Mutating a minibinder against TsaE

Target sequence: MKIFFELKDLDKIIKEYILPFMNKKKIFLFKGALGVGKTTLIKQIMKNCGIKELITSPTFNYVNNYKSEKNVDFYHFDLYRLDSQDSFLNLGFDEYLYKKNSYSFIEWPDVIHNITNNIELRDEICFLELSFIDNNFEKRMLVIS

Starting minibinder, 63 residues: MSKEELAEEFLYEFEKKEDDPEQFKEMVEKFKKEPKYKEMLEYLKENFPLQYFDFIKLYKALQ

Computed backbone of the complex, before any changes:
Amino acid sequence: MKIFFELKDLDKIIKEYILPFMNKKKIFLFKGALGVGKTTLIKQIMKNCGIKELITSPTFNYVNNYKSEKNVDFYHFDLYRLDSQDSFLNLGFDEYLYKKNSYSFIEWPDVIHNITNNIELRDEICFLELSFIDNNFEKRMLVIS
Amino acid sequence: MSKEELAEEFLYEFEKKEDDPEQFKEMVEKFKKEPKYKEMLEYLKENFPLQYFDFIKLYKALQ
């Protein structure tokens, strides 16, 4: 599914095309170039899900944990600086992906490709790719699969 | 740090902080202290123009 939008309309796109999938999908994998707006998209999704606390980017800890008013756990991973899948496993981060009543939003997921291809997880995975289009810094394309 | 490495760190932090005006301002002040800041901005304009203009629009809006 391809969605064309401007960043000012981000909240509308989230409500129309992302929130409806959250009853089936629990793990959201985000691809896109540096500076395209992946982190902003994730933060806005969590805000739409009722996260009231200050949402900050995970930098040195690779993951930030949030809890909604409905007691649902939200995990925001940023794997940009992670050196290997073994590091992800050694830190116990794979356990987050199997946790009931939770959502995981993962930036830079390629390093854990083999984990996300696991038969137990793949049906819960949504792929999101964000890109610039038309050589216009205000326009984006979101590919959901 | 080379201008290319500085640009990569700049874009990474920009994406993390662009939605919070205070964090964005702190980020900009931090990077302005780097000796290659101006050279890095020229590199961004030439090689990552869409990200550059996104940054410039936000920077000017918060002045």

The target was TsaE, a tRNA threonylcarbamoyladenosine biosynthesis protein from an unclassified Candidatus Dependentiae bacterium. The site centered on its loop from Ala33 to Gly37 and the following helix, which carried Lys38, Thr39, Thr40 and Lys43. The binder's first helix lay along this stretch and reached the target's Asp78, Tyr80, Arg81 and Glu107. Its fourth helix met a patch around the target's Phe132 and Phe137.

All structures and binding changes described here are a computational model's predictions, not observations. Each mutant was made from the running best, initially the starting design, and compared with it.

Glu15Tyr replaced a binder glutamate that hydrogen-bonded to the target backbone at Gly35 and from Gly37 to Thr39, and formed a salt bridge with Lys38. The mutant came out far behind in the prediction. Tyrosine merely rested against the target's Leu34 and Gly35, and the binder's Lys16 lost its hold on Thr39 and Lys43. Backbone NH groups beside a lysine make a good nest for a carboxylate, which a bulky, neutral ring probably could not imitate.

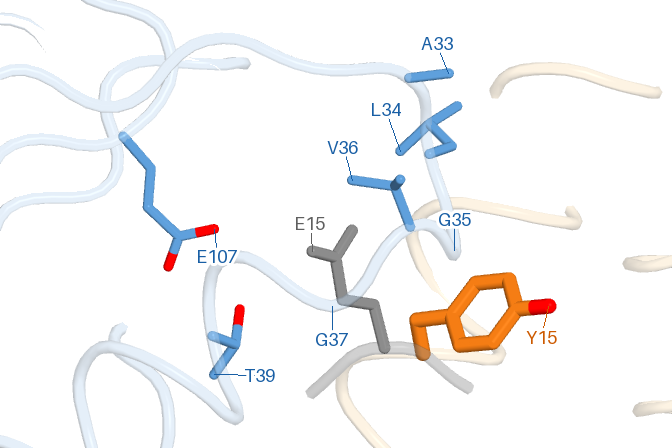
Glu15Tyr near target residues Ala33 to Gly37, Thr39 and Glu107, with the old side chain gray, the new one orange and the target's residues blue. Only one of the repeated predictions is pictured each time, with dashes for its possible hydrogen bonds; a bond that most other predictions lack is treated as absent in the text.

Tyr52Lys changed a fourth-helix residue that had no consistent contact with the target. In the prediction it fell far behind, and the binder could not be placed reliably. Interface contacts did not explain this, though the tyrosine may have supported the binder's own fold.

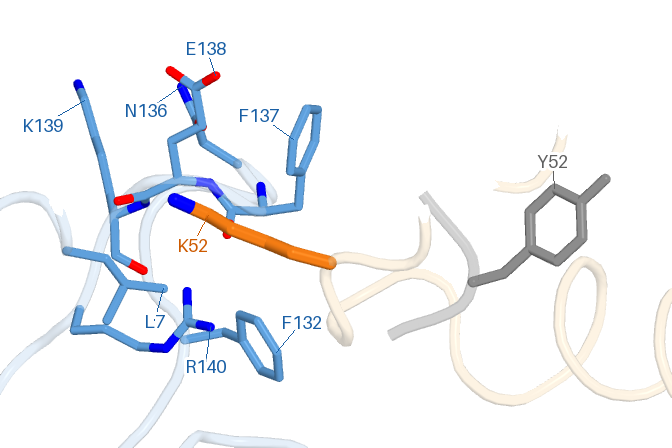
Tyr52Lys, laid onto the earlier design's pose, near target residues Phe132 and Asn136 to Arg140.

In the first helix, Glu8Ile removed a glutamate that touched the target's Leu34 and Tyr80 and hydrogen-bonded to the latter. The prediction put this mutant far behind. Isoleucine retained only the Leu34 contact. Its branching close to the backbone may have suited this spot poorly, but the contacts left the cause open.

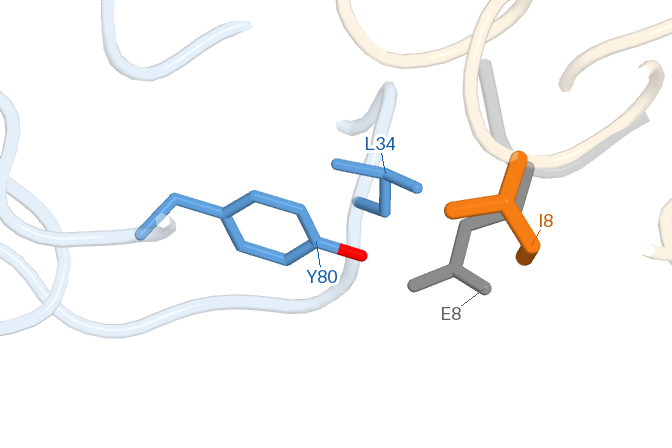
Glu8Ile beside target residues Leu34 and Tyr80.

Asp54Leu altered a fourth-helix aspartate that lay against the target's Phe137 and formed a salt bridge with Arg140. It came out ahead in the prediction and became the running best. Leucine gave up the salt bridge and stayed against Phe137. A nonpolar, helix-friendly side chain beside that ring was apparently worth more than the charge pair.

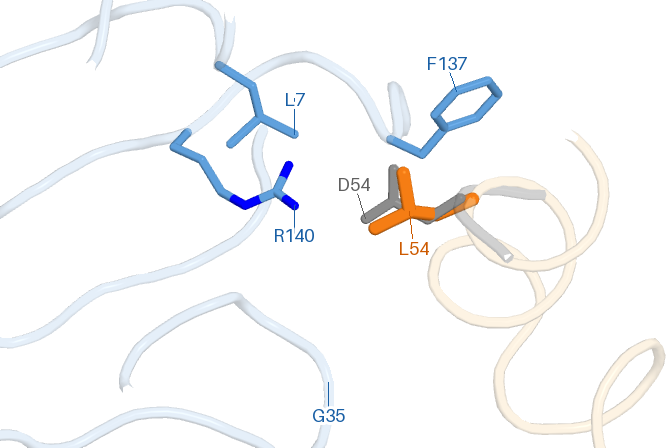
Asp54Leu with target residues Leu7, Gly35, Phe137 and Arg140.

Glu9Lys reversed the charge of a first-helix residue paired with the target's Arg81. The mutant came out level in the prediction and was not kept. Lysine found no lasting partner, and the binder's Tyr12 also lost touch with Arg81. The salt bridge seemed to contribute little, as is common for pairs exposed to water.

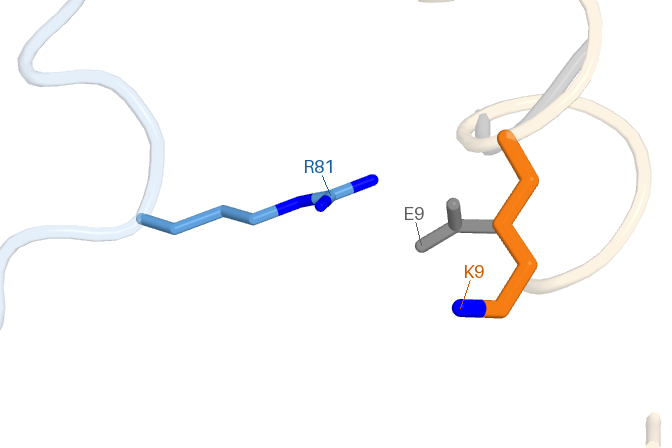
Glu9Lys beside the target's Arg81.

Glu18Asp shortened a residue in the loop after the binder's first helix, where glutamate hydrogen-bonded to the target's Thr40. This left the design behind in the prediction. Aspartate kept that bond, but the backbone of the binder's Lys16 lost its bond to the target's Ser57. Reaching Thr40 with a shorter side chain may have tugged the loop out of place.

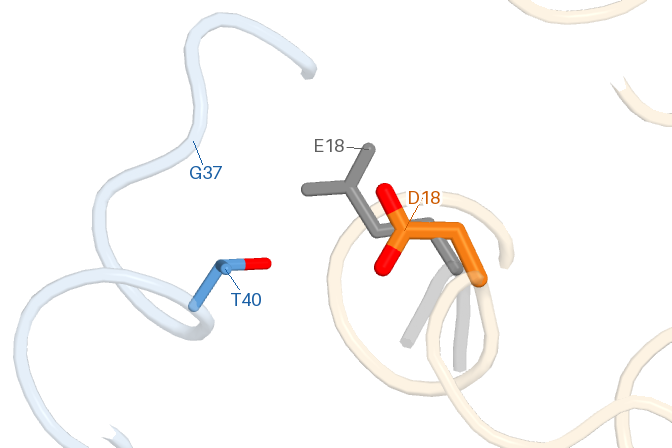
Glu18Asp near target residues Gly37 and Thr40.

Leu54Ile swapped the leucine against the target's Phe137 for its isomer. The prediction placed it behind, so leucine stayed. Isoleucine touched both Phe132 and Phe137, and the binder's Glu8 gained contact with the target's Leu34, so lost contacts were not the explanation. Isoleucine's branched beta carbon is less comfortable in a helix, which may have outweighed the gains.

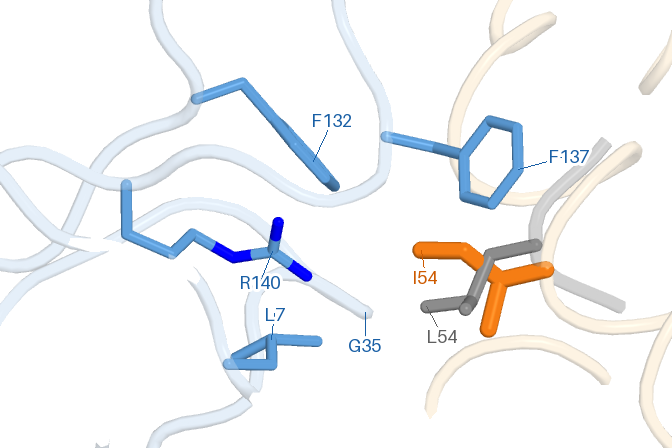
Leu54Ile with target residues Leu7, Gly35, Phe132, Phe137 and Arg140.

Lys16Asn replaced a first-helix lysine that formed salt bridges with the target's Asp78 and Glu107, hydrogen-bonded to Thr39, and bonded through its backbone to Lys43 and Ser57. The mutant trailed in the prediction. Asparagine preserved those hydrogen bonds and added a side-chain bond to Ser57, but the salt bridges disappeared. Neutral bonds apparently could not replace a positive charge among the target's acids.

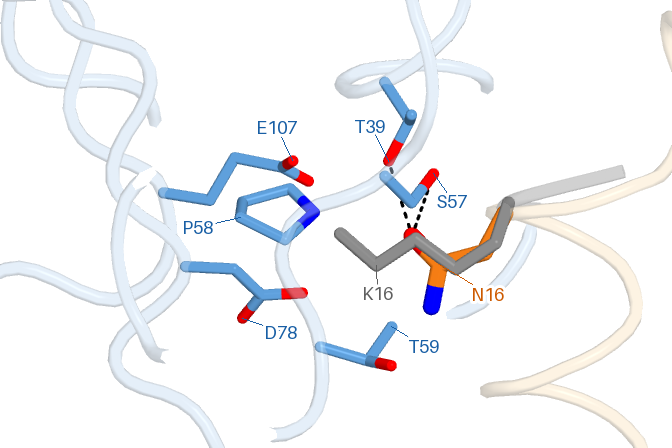
Lys16Asn near target residues Thr39, Ser57, Asp78 and Glu107.

Glu8Asn returned to the binder glutamate that leaned on and hydrogen-bonded to the target's Tyr80. Predicted binding was about unchanged, and glutamate was retained. Asparagine touched only Leu34, just as isoleucine had. Losing Tyr80 was therefore unlikely to explain the isoleucine result by itself, although that mutant had been built before Asp54Leu.

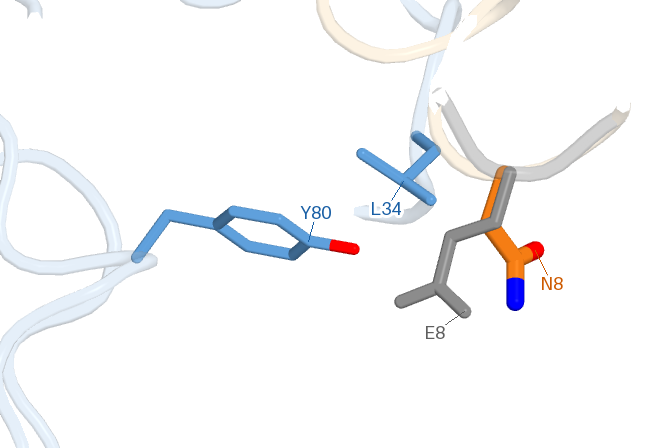
Glu8Asn beside target residues Leu34 and Tyr80.

On the fourth helix, Lys57Leu changed a lysine that lay against the target's Phe137 and paired with Glu138. It came out behind in the prediction. Leucine kept the ring contact but lost the salt bridge, while elsewhere the binder's Glu8 gained Leu34 and its Lys16 lost Ser57. Lysine probably suited this spot because it offered both a hydrocarbon stem for the ring and a charged tip for the acid.

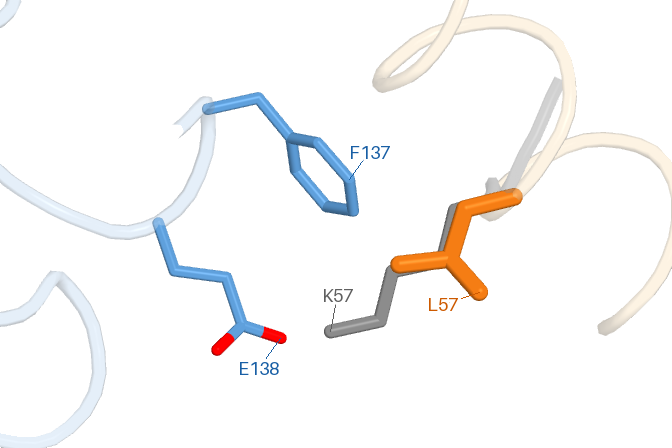
Lys57Leu beside target residues Phe137 and Glu138.

Lys16Asp put an acid in place of the binder lysine that bridged to the target's Asp78 and Glu107 and bonded to Thr39. The result lay far behind in the prediction. Aspartate lost those partners, instead pairing with the target's Lys43 and bonding to the Ser57 backbone, and the binder's Tyr12 slipped off Arg81. A negative charge near the target's acids likely explained why the setback was larger than with asparagine.

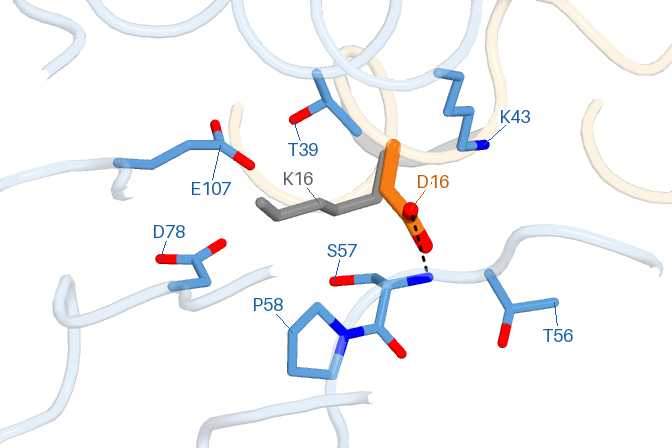
Lys16Asp near target residues Thr39, Lys43, Ser57, Asp78 and Glu107.

Glu18Thr exchanged the loop glutamate bonded to the target's Thr40 for a small, branched alcohol. This mutant finished behind in the prediction. Threonine only grazed Thr40, while the binder's Glu15 lost the target's Gly37 and its Lys16 lost the bond to Ser57. As with aspartate, a short side chain here seemed to unsettle its neighbors.

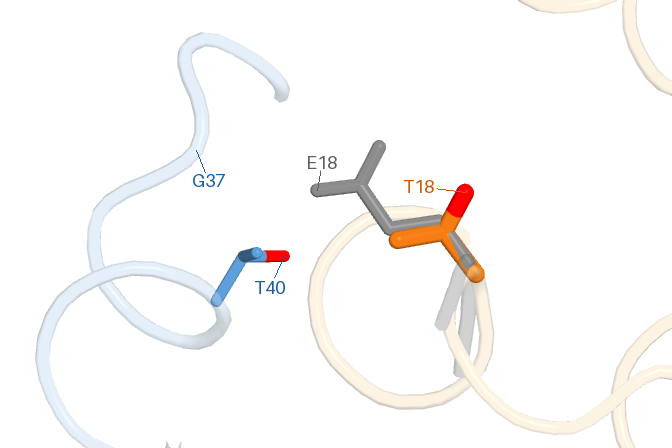
Glu18Thr near target residues Gly37 and Thr40.

Glu18Gln kept the length of that same Thr40-bonded glutamate but removed its charge. The prediction put it ahead, and it joined Leu54 in the running best. Glutamine hydrogen-bonded to the backbone of the target's Gly35 instead of to Thr40. The binder's Phe14 also settled against Gly35, and its Glu15 gained bonds to the Val36 backbone and the Thr39 side chain. A long amide, able to donate a hydrogen bond, probably helped seat the first helix against the target loop.

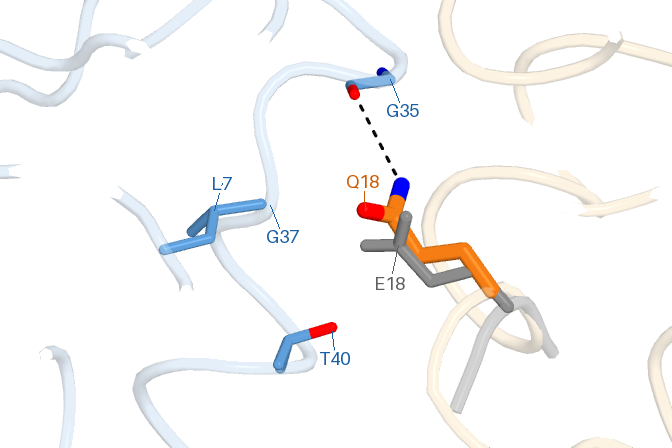
Glu18Gln with target residues Leu7, Gly35, Gly37 and Thr40.

Gln51Pro replaced a fourth-helix glutamine that bonded to the backbone of the target's Leu34 and touched Gly35 and Phe132. The mutant dropped far behind in the prediction. Proline kept only Phe132, and the recently gained contacts of the binder's Phe14 with Gly35 and Glu15 with Thr39 vanished. Proline cannot donate a hydrogen bond, and it may also have distorted the helix.

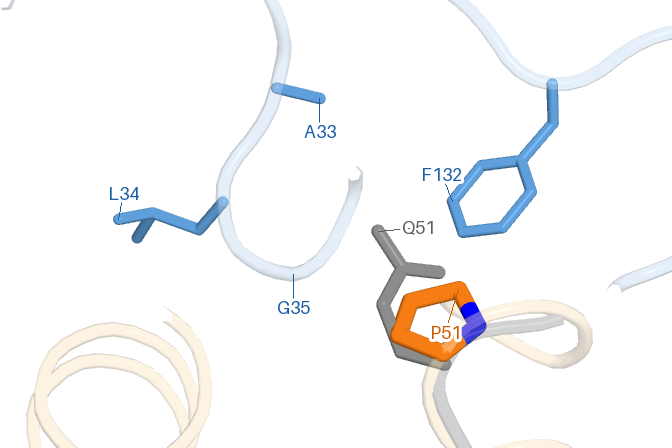
Gln51Pro near target residues Ala33 to Gly35 and Phe132.

Lys16Gly removed the binder side chain that now lay against the target's Thr39 and still bridged to Asp78 and Glu107. It came out far behind in the prediction. Only the backbone bond to Lys43 survived, and the binder's Phe14 and Glu15 lost contacts with Gly35 and Thr39, respectively. The missing charge and bulk, along with glycine's flexibility, probably loosened this end of the helix.

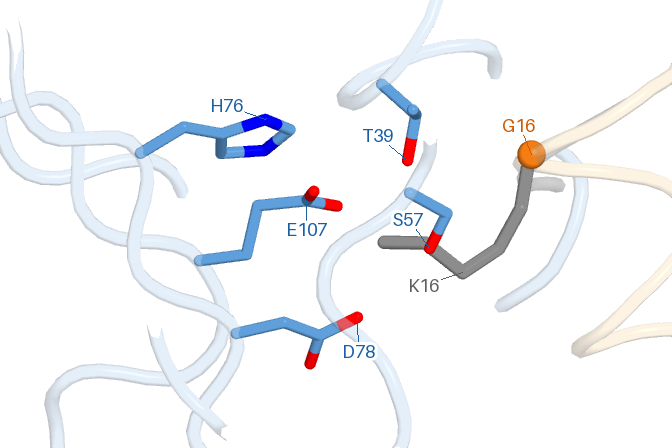
Lys16Gly near target residues Thr39, Ser57, Asp78 and Glu107.

Tyr12Asn shrank a first-helix residue that touched the target's Leu34, Tyr80 and Arg81 and hydrogen-bonded to Asp78. The prediction left this mutant far behind. Asparagine reached only Leu34, and the binder's Lys16 lost its salt bridge to Glu107. Tyrosine's ring likely filled the space while carrying its hydroxyl far enough to meet Asp78.

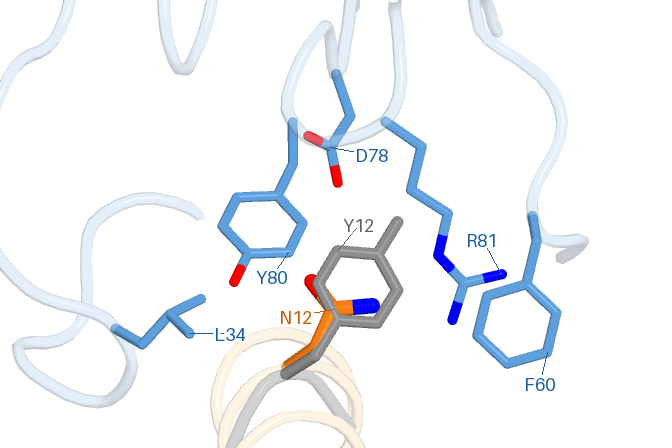
Tyr12Asn with target residues Leu34, Phe60, Asp78, Tyr80 and Arg81.

Glu8Tyr placed an aromatic ring where the binder's glutamate touched and bonded to the target's Tyr80. The mutant drew level in the prediction and was not carried forward. Tyrosine contacted Leu34 instead. Both a small amide and a large ring were thus tolerated here, suggesting that the Tyr80 bond was dispensable and that isoleucine's penalty had another source.

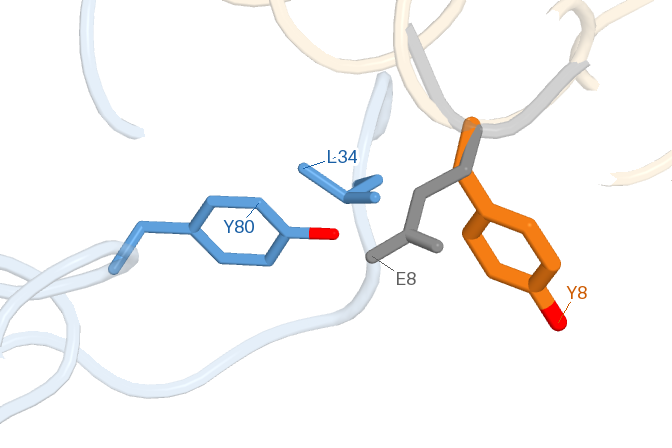
Glu8Tyr beside target residues Leu34 and Tyr80.

The best design overall carried Glu18Gln and Asp54Leu. It came out far ahead of the starting design in the prediction, with a confidently modelled interface.

Final sequence: MSKEELAEEFLYEFEKKQDDPEQFKEMVEKFKKEPKYKEMLEYLKENFPLQYFLFIKLYKALQ

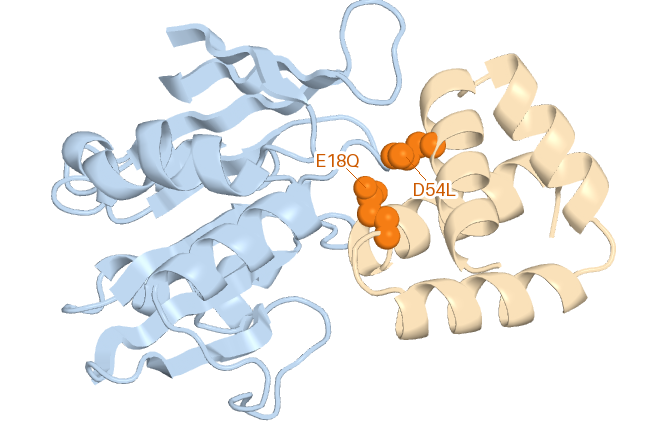
The whole final complex, with the target pale blue, the binder pale orange and the side chains that differ from the start as orange spheres.

The predictions favored a binder whose first helix answered the target's polar groups closely. That meant an acid at position 15 for the loop backbone and Lys38, a long positive side chain at 16 for Asp78 and Glu107, and a large aromatic with a hydroxyl at 12. A long, neutral amide at 18 and glutamine at 51 supplied further hydrogen bonds to the target's loop. Beside the target's Phe137, the predictions preferred leucine at binder position 54 and lysine at 57, where it could also reach Glu138.

They disfavored short side chains at binder positions 12, 16 and 18, tyrosine at 15, proline at 51, leucine at 57 and isoleucine at 8 or 54. Positions 8 and 9 otherwise tolerated the changes tried, despite losing polar contacts, whereas Tyr52 was best left in place even though it made no steady contact with the target.